# Minibinder design review: Oleidesulfovibrio PilZ

The target is a protein from Oleidesulfovibrio annotated as type IV pilus assembly PilZ, or possibly one domain of it.

Target sequence: MHRVCLDLPEDLLGAVQRLAGKDGVSTPVWMVRTLRERIAAEDERMSADRRRHPRIPVGLKGSIRMNGSGVTSAAGVHDVSLGGVWLSVGQPHGQEPDVTALLQRGAVFELVFSLPGGGRPVLLHCQVVRRSAGEKAHVGARLLTAEWNSLNGLHAFVERSVAAAGEVNSV

Starting binder, 68 residues: SKEELKEYMNKKFEEDQDKISKFSKEQQKYLIALFELALNLAENGEEDDAREIFKAYQDEYYEYVKEQ

The predicted pose of the binder on its target:
């Protein structure tokens, strides 16, 4: 259990106290429960998204650009879907910027890479939803938006990849 | 060399800025992203991949110029 102190605007505090009172609980209990409910809803949304969007294993070279700071880094793209990507960043050389500290949950970045088989490179606007520990930062990101040609290219690639997997399983 | 490739790409990108500034916001973002990917590839010693991406940048740039 960690203790956190918050400075709340008077109107927000009043609203929270009214809602907690309406529910018959203390203000701290109401806040903790509400935060837990919001986190659980976000986790369920991410799980449902993963079930709807097949993930295609890839091994692609890409580049990211952090929104706001503009810091860029090389990235390895490990899987892609219509809902998101799994990628790594790190320091294969000591000269690259260390974006690991910037890739916190909620961080927004642009990702550019070429799909297998060539074609028009894909540019995706992504948000970090999870990250792993380790020397290389492995990041799961959801797709926020992309320009139309990038979405079409990604969609066609996923469709081809799913179709190919189905053919291997045919009798 | 990678320094020669980086210098070439930077020079071309700078020359293109006047026209790029007149493209749509989406077009500008896409070209900038391609240029940055090409630079990162060159910096990491992936010169053939860098040239391929920069070719894609140039092809797209001239496509947008024609649309003007």
């Amino acid at each position: 259990m960690h203790r956190v102190c918050l400075d709340l605007p008077e109107d927000l505090l009043g609203a929270v106290q009214r809602l907690a009172g309406k529910d018959g609980v203390s203000t701290p209990v109401w806040m903790v429960r509400t935060l837990r409910e919001r986190i659980a809803a976000e986790d369920e949304r991410m799980s449902a998204d993963r079930r709807r969007h097949p993930r295609i294993p890839v091994g692609l070279k890409g580049s990211i650009r952090m929104n706001g700071s503009g810091v860029t880094s090389a990235a390895g793209v490990h899987d892609v879907s219509l809902g998101g990507v799994w990628l790594s960043v790190g320091q294969p050389h000591g000269q690259e910027p260390d974006v690991t500290a910037l890739l916190q949950r909620g961080a927004v970045f642009e990702l550019v890479f070429s799909l297998p088989g060539g074609g028009r490179p894909v540019l995706l606007h992504c948000q970090v939803v999870r990250r792993s520990a380790g020397e290389k930062a492995h990041v799961g990101a959801r797709l926020l938006t992309a320009e139309w040609n990038s979405l079409n290219g990604l969609h066609a690639f996923v469709e081809r990849s799913v179709a190919a997997a189905g053919e291997v399983n045919s009798v | 060399s990678k320094e020669e490739l980086k210098e070439y790409m930077n020079k071309k990108f700078e020359e293109d800025q006047d026209k790029i500034s007149k493209f749509s916001k989406e077009q500008q973002k896409y070209l900038i992203a391609l240029f940055e990917l090409a630079l990162n590839l060159a910096e990491n010693g992936e010169e053939d991949d860098a040239r391929e991406i920069f070719k894609a940048y140039q092809d797209e740039y001239y496509e947008y110029v024609k649309e003007q």

The site is mostly a face of beta strands, including target residues K61, G62, S63, R65, T72, A74, E110, V112 and L123, bordered by loop residues R120, P121 and E147. The binder meets it with helix 2, helix 3 and the loop between them. Each mutant is made from, and compared with, the best design so far, called the baseline. All structures and binding effects here, however plausible, are computed rather than measured.

## 1. Y30D, A33I and E46D

With Y30D, A33I and E46D, predicted binding comes out far weaker than for the baseline. In the baseline, binder Y30 lies against target R120 and L123 and hydrogen bonds to the P121 backbone, A33 meets V112 and L123, and E46 forms a salt bridge with K61. The mutant cannot be placed reliably. Losing the ring or crowding the alanine's space could be responsible, but neither is isolated.

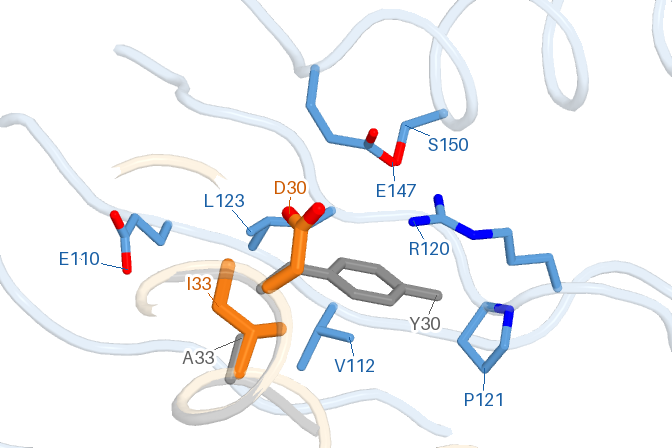
Y30D and A33I laid onto the baseline pose near target V112, R120, P121 and L123, with old side chains gray, new ones orange and target residues blue. Here and below, any dashes link polar atoms that lie close in one sampled model; a bond that most other predictions lack is treated as absent in the text.

## 2. L34N, E36Y and L37P

Together, L34N, E36Y and L37P leave a far weaker predicted binder, with no dependable bound structure. They replace three helix 2 contacts: L34 against target P121, E36 paired with R65, and L37 over G62, S63 and V112. Proline also tends to break helices, though the blame cannot be divided.

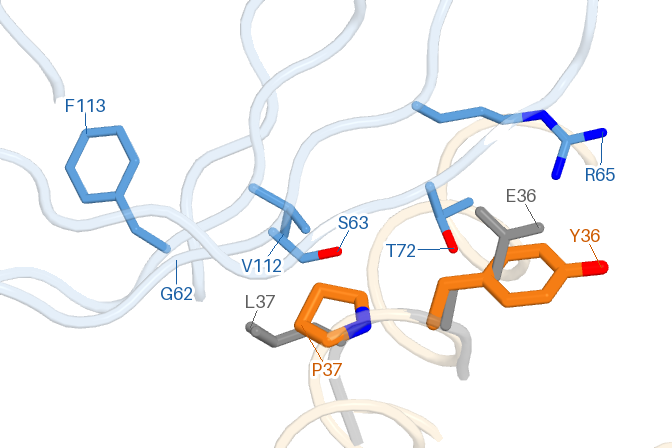
L37P and E36Y laid onto the baseline pose near target G62, S63, R65 and V112.

## 3. E26L

All told, the E26L mutant is predicted to bind more weakly. Binder E26, on helix 2, rests against target E147, whereas leucine finds no lasting contact. A nonpolar side chain may be poorly suited to this acidic edge.

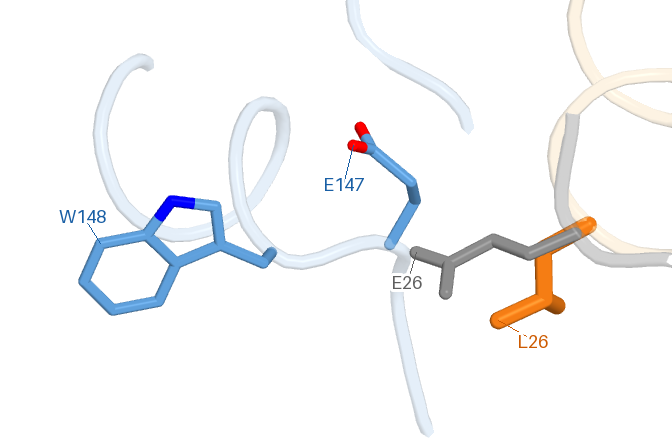
E26L beside target E147 and W148.

## 4. L37D

Were the binder to take on L37D, the expected result would be a large loss of binding. Leucine covers target G62, S63 and V112, and with aspartate the model finds no convincing arrangement. A short, charged side chain probably covers this uncharged patch poorly and is costly to strip of water.

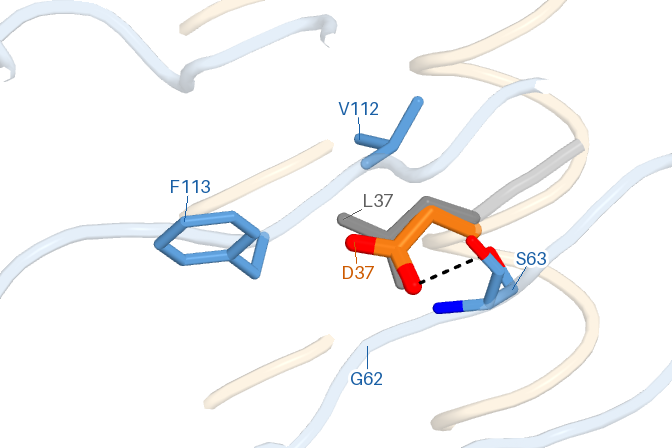
L37D near target G62, S63, V112 and F113.

## 5. Y30F

The Y30F mutant is one to drop, as its predicted binding is worse. Phenylalanine still lies against target R120 and L123 and adds contact with P121, while binder E60 leans onto R120. Without the hydroxyl, however, the hydrogen bond to the P121 backbone is gone, which likely outweighs the added packing.

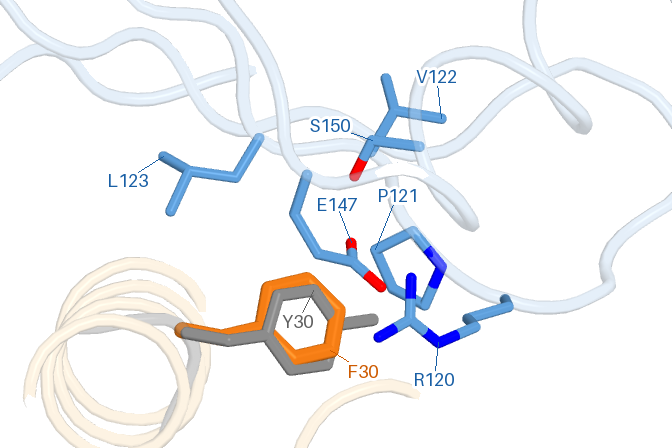
Y30F among target R120, P121 and L123.

## 6. L37K

If L37K goes ahead, the baseline is expected to remain by far the better binder. No trustworthy complex emerges once lysine replaces the leucine over target G62, S63 and V112. Both signs of charge now fare badly here, suggesting that the patch resists burying a charged group.

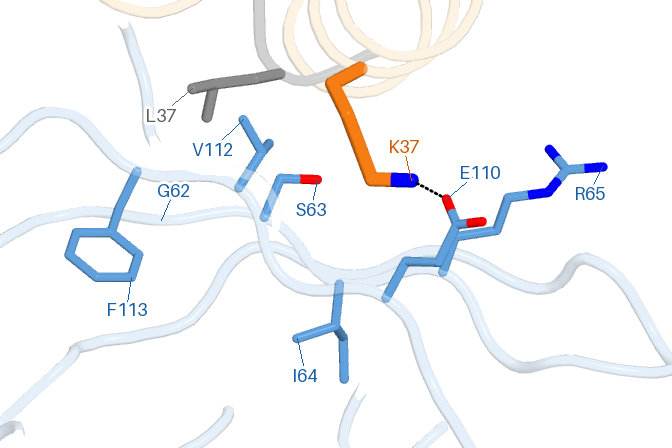
L37K near target G62, S63, R65 and V112.

## 7. E60G

With E60G, modelled binding comes out weaker than for the baseline. Binder E60, on helix 3, forms a salt bridge with target R120 that glycine cannot replace. Binder Y30 gains a hydrogen bond to R120, but A33 loses touch with L123. The missing charge pair is the likely cost, and glycine may also loosen the helix.

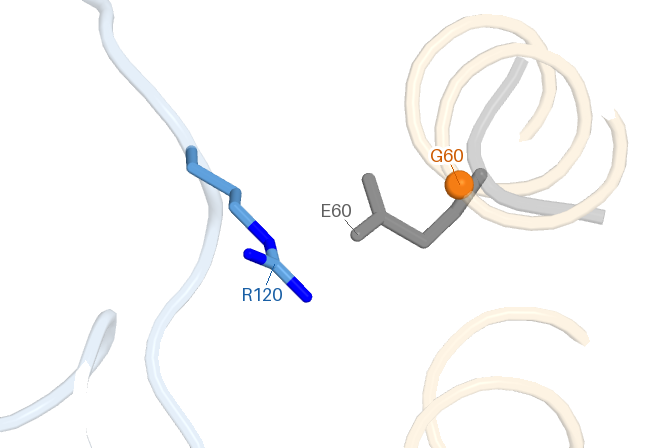
E60G opposite target R120.

## 8. E60K

E60K leaves a far weaker predicted binder, whose position on the target is uncertain. Lysine puts a positive charge where glutamate pairs with target R120. Repulsion would explain why reversing the charge costs more than removing it.

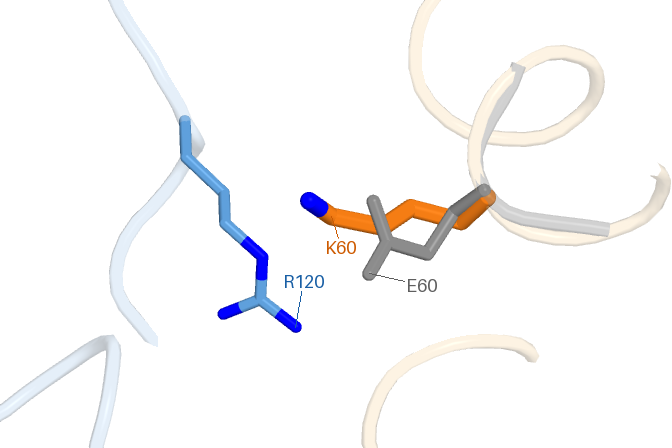
E60K laid onto the baseline pose opposite target R120.

## 9. A33F, L37W and E60D

All told, the mutant with A33F, L37W and E60D is predicted to bind far more weakly, and no reliable complex forms. Binder A33 and L37 both sit against target V112, so two large rings may hold helix 2 off the strands. Aspartate also has less reach toward R120 than glutamate. The effects cannot be separated.

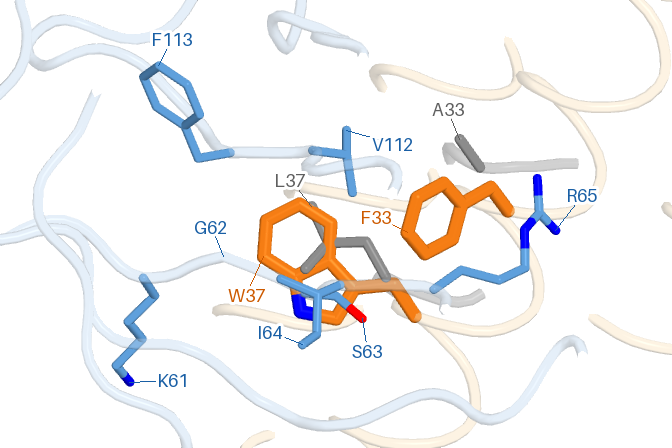
L37W and A33F near target G62, S63, R65 and V112.

## 10. N40D

Were the binder to take on N40D, the predicted result would be a loss of binding. Binder N40, on helix 2, hydrogen bonds to target S63, whereas aspartate rests against T72. Binder E26 gains a hydrogen bond to the target's W148 backbone, but A33, L37 and L41 lose contact with V112, G62 and K61, respectively. The new charge appears to unseat the helix.

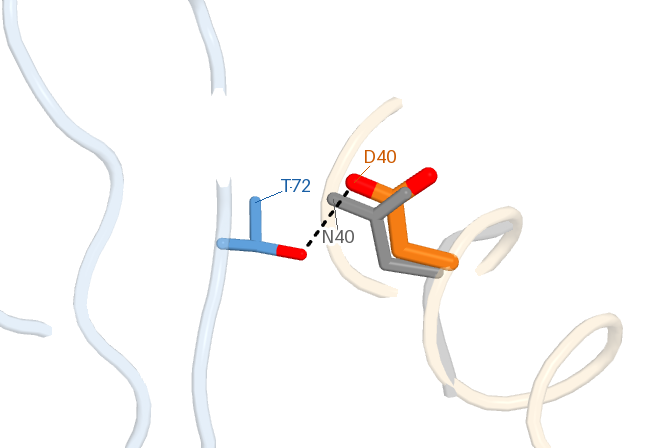
N40D near target T72, with the old binder laid onto the new pose.

## 11. K29R, N44Q and E46D

The mutant with K29R, N44Q and E46D is a keeper, with better predicted binding. On helix 2, binder K29 only grazes target E110 and L123, while arginine forms a salt bridge with E110. Q44 merely brushes K61 and A74, and D46 preserves the loop's salt bridge to K61. The new bridge is the most plausible source of the gain, though it is not isolated. All three edits enter the baseline.

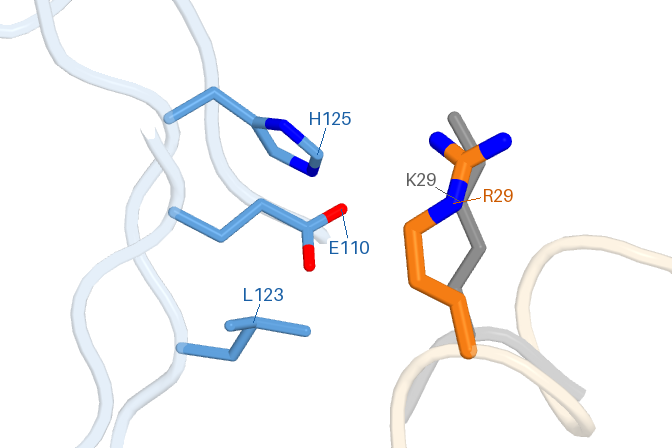
K29R near target E110, L123 and H125.

## 12. E26K

If E26K goes ahead, the baseline is expected to be roughly matched, so E26 stays. Glutamate touches target E147 but brings like charges together, and lysine makes no persistent contact. Since leucine also loses that contact and fares worse, the contacts do not explain the difference. This edge may simply prefer a polar residue.

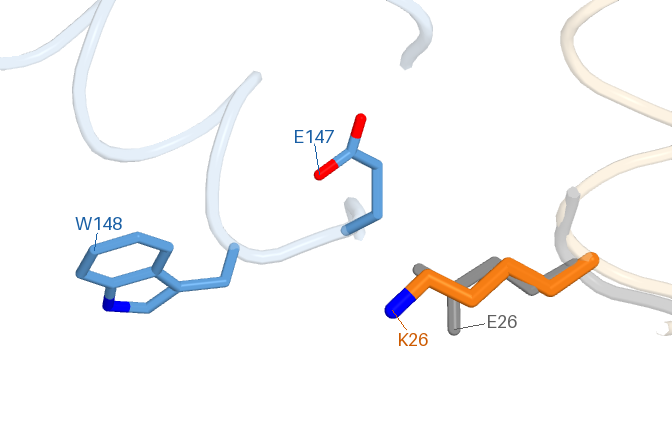
E26K beside target E147 and W148.

## 13. R29I

With R29I, predicted binding comes out far weaker than for the baseline. Isoleucine cannot form arginine's salt bridge with target E110, and the binder no longer docks convincingly. Lysine supports a complex without that bridge, so placing a branched, nonpolar group beside the target's acid probably adds to the cost.

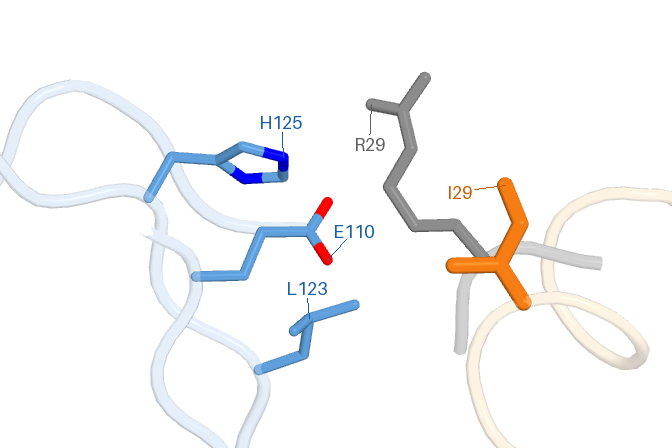
R29I near target E110, L123 and H125.

## 14. L37H

L37H leaves a far stronger predicted binder and enters the baseline. Histidine keeps leucine's contacts with target G62, S63 and V112 and adds a hydrogen bond to S63. Its compact ring can remain neutral, unlike aspartate or lysine under ordinary conditions, so it plausibly covers the patch and satisfies the serine without burying a charge.

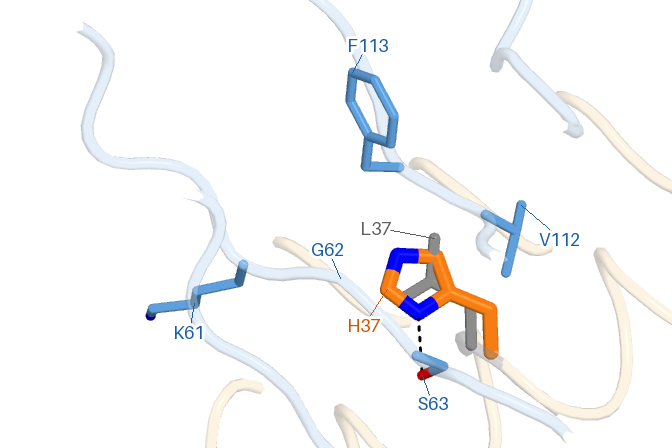
L37H over target G62, S63 and V112.

## 15. N40I

All told, the N40I mutant is predicted to bind more strongly, and it becomes the baseline. Binder residue 40 trades its hydrogen bond to target S63 for nonpolar contact with A74. With binder H37 already bonding to S63, asparagine may be dispensable. Isoleucine suits alanine's methyl group in a way that aspartate does not.

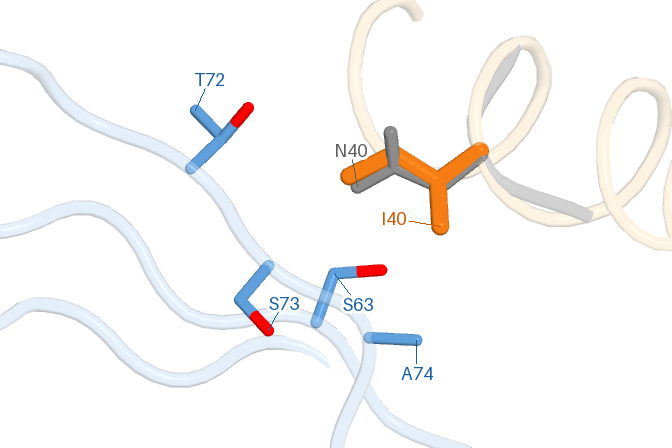
N40I near target S63, T72 and A74.

## 16. E26D, D46W and D49V

Were the binder to take on E26D, D46W and D49V, the modelled result would be a large loss of binding. Binder W46 touches target K61, A74 and Q91, and V49 on helix 3 touches K61, but both salt bridges to that lysine vanish. D26 loses contact with E147.

The binder also shifts. Its H37 leaves target G62, meets I64 and hydrogen bonds to E110, while I40 moves from A74 to T72 and Y30 loses packing against P121. Removing both acids around K61 is a likely cause, though no single edit is isolated.

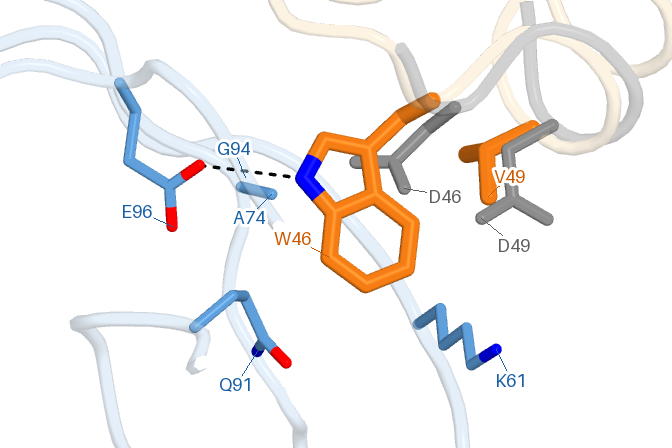
D46W and D49V near target K61, A74 and Q91, with the old binder laid onto the new pose.

## 17. Y30W

The Y30W mutant is one to drop, since its computed binding is worse. Tryptophan retains contact with target R120, P121 and L123 but lacks tyrosine's hydrogen bond to the P121 backbone, and binder E26 parts from E147. As with phenylalanine, an aromatic ring alone seems insufficient.

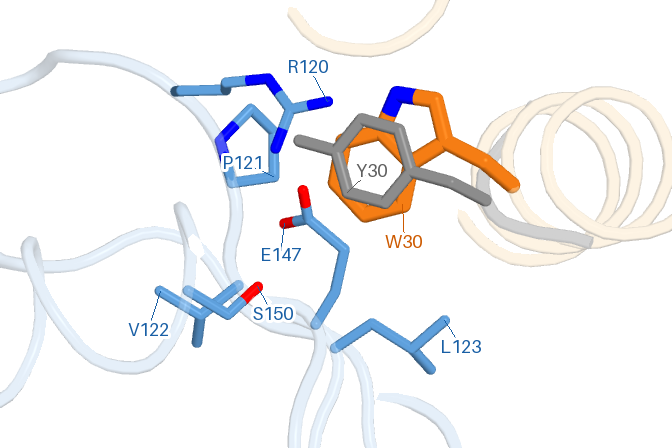
Y30W among target R120, P121 and L123.

## 18. L34P, A56L and E60R

If L34P, A56L and E60R go ahead, the baseline is predicted to remain much the better binder. Binder L34 and A56 both touch target P121, and E60 pairs with R120, but the mutant has no credible placement. Proline may distort helix 2, leucine may crowd P121, and arginine probably repels R120, with their shares unknown.

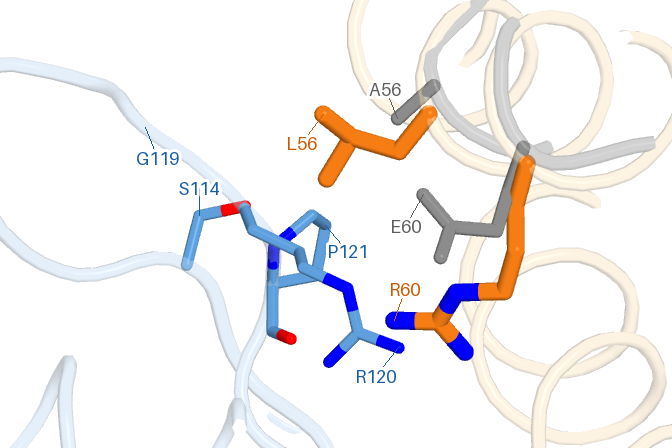
E60R and A56L laid onto the baseline pose near target R120 and P121.

## What this target wants from a binder

The best design is mutant 15, carrying K29R, L37H, N40I, N44Q and E46D. Its predicted binding is far better than that of the starting design, and its interface is modelled with confidence.

Final sequence: SKEELKEYMNKKFEEDQDKISKFSKEQQRYLIALFEHALILAEQGDEDDAREIFKAYQDEYYEYVKEQ

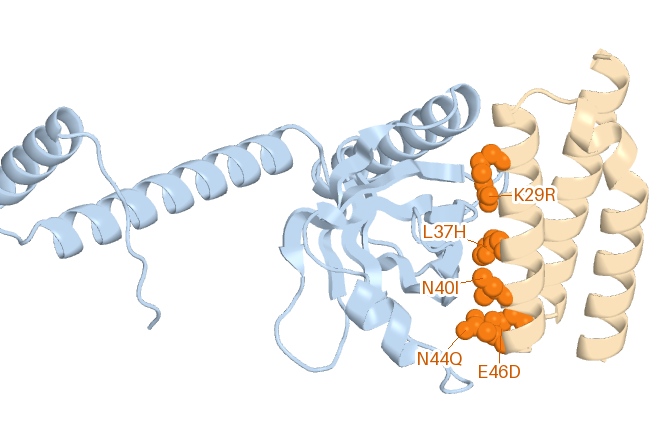
The final complex, with the target pale blue, the binder pale orange and side chains that differ from the start as orange spheres.

The predictions favor helix 2 side chains that combine packing with a hydrogen bond: binder H37 over target G62, S63 and V112, and Y30 at the R120–P121 loop. Alongside H37, they favor isoleucine at binder position 40, against target A74. Binder A33, L34 and A56 provide nonpolar contact with target L123 and P121, although none is tested alone.

Around these, the predictions favor complementary charges: binder R29 for target E110, E60 for R120, and D46 and D49 for K61. The evidence is most direct at 29 and 60. Binder E36 also pairs with target R65, while position 26 accepts glutamate or lysine but does worse with leucine.

On the binder, the predictions argue against aspartate or lysine at 37, aspartate at 40, isoleucine at 29, glycine or a positive charge at 60, and rings lacking tyrosine's hydroxyl at 30. Prolines in helix 2 and bulkier replacements for A33 or A56 also look risky, though they appear only in combination with other edits.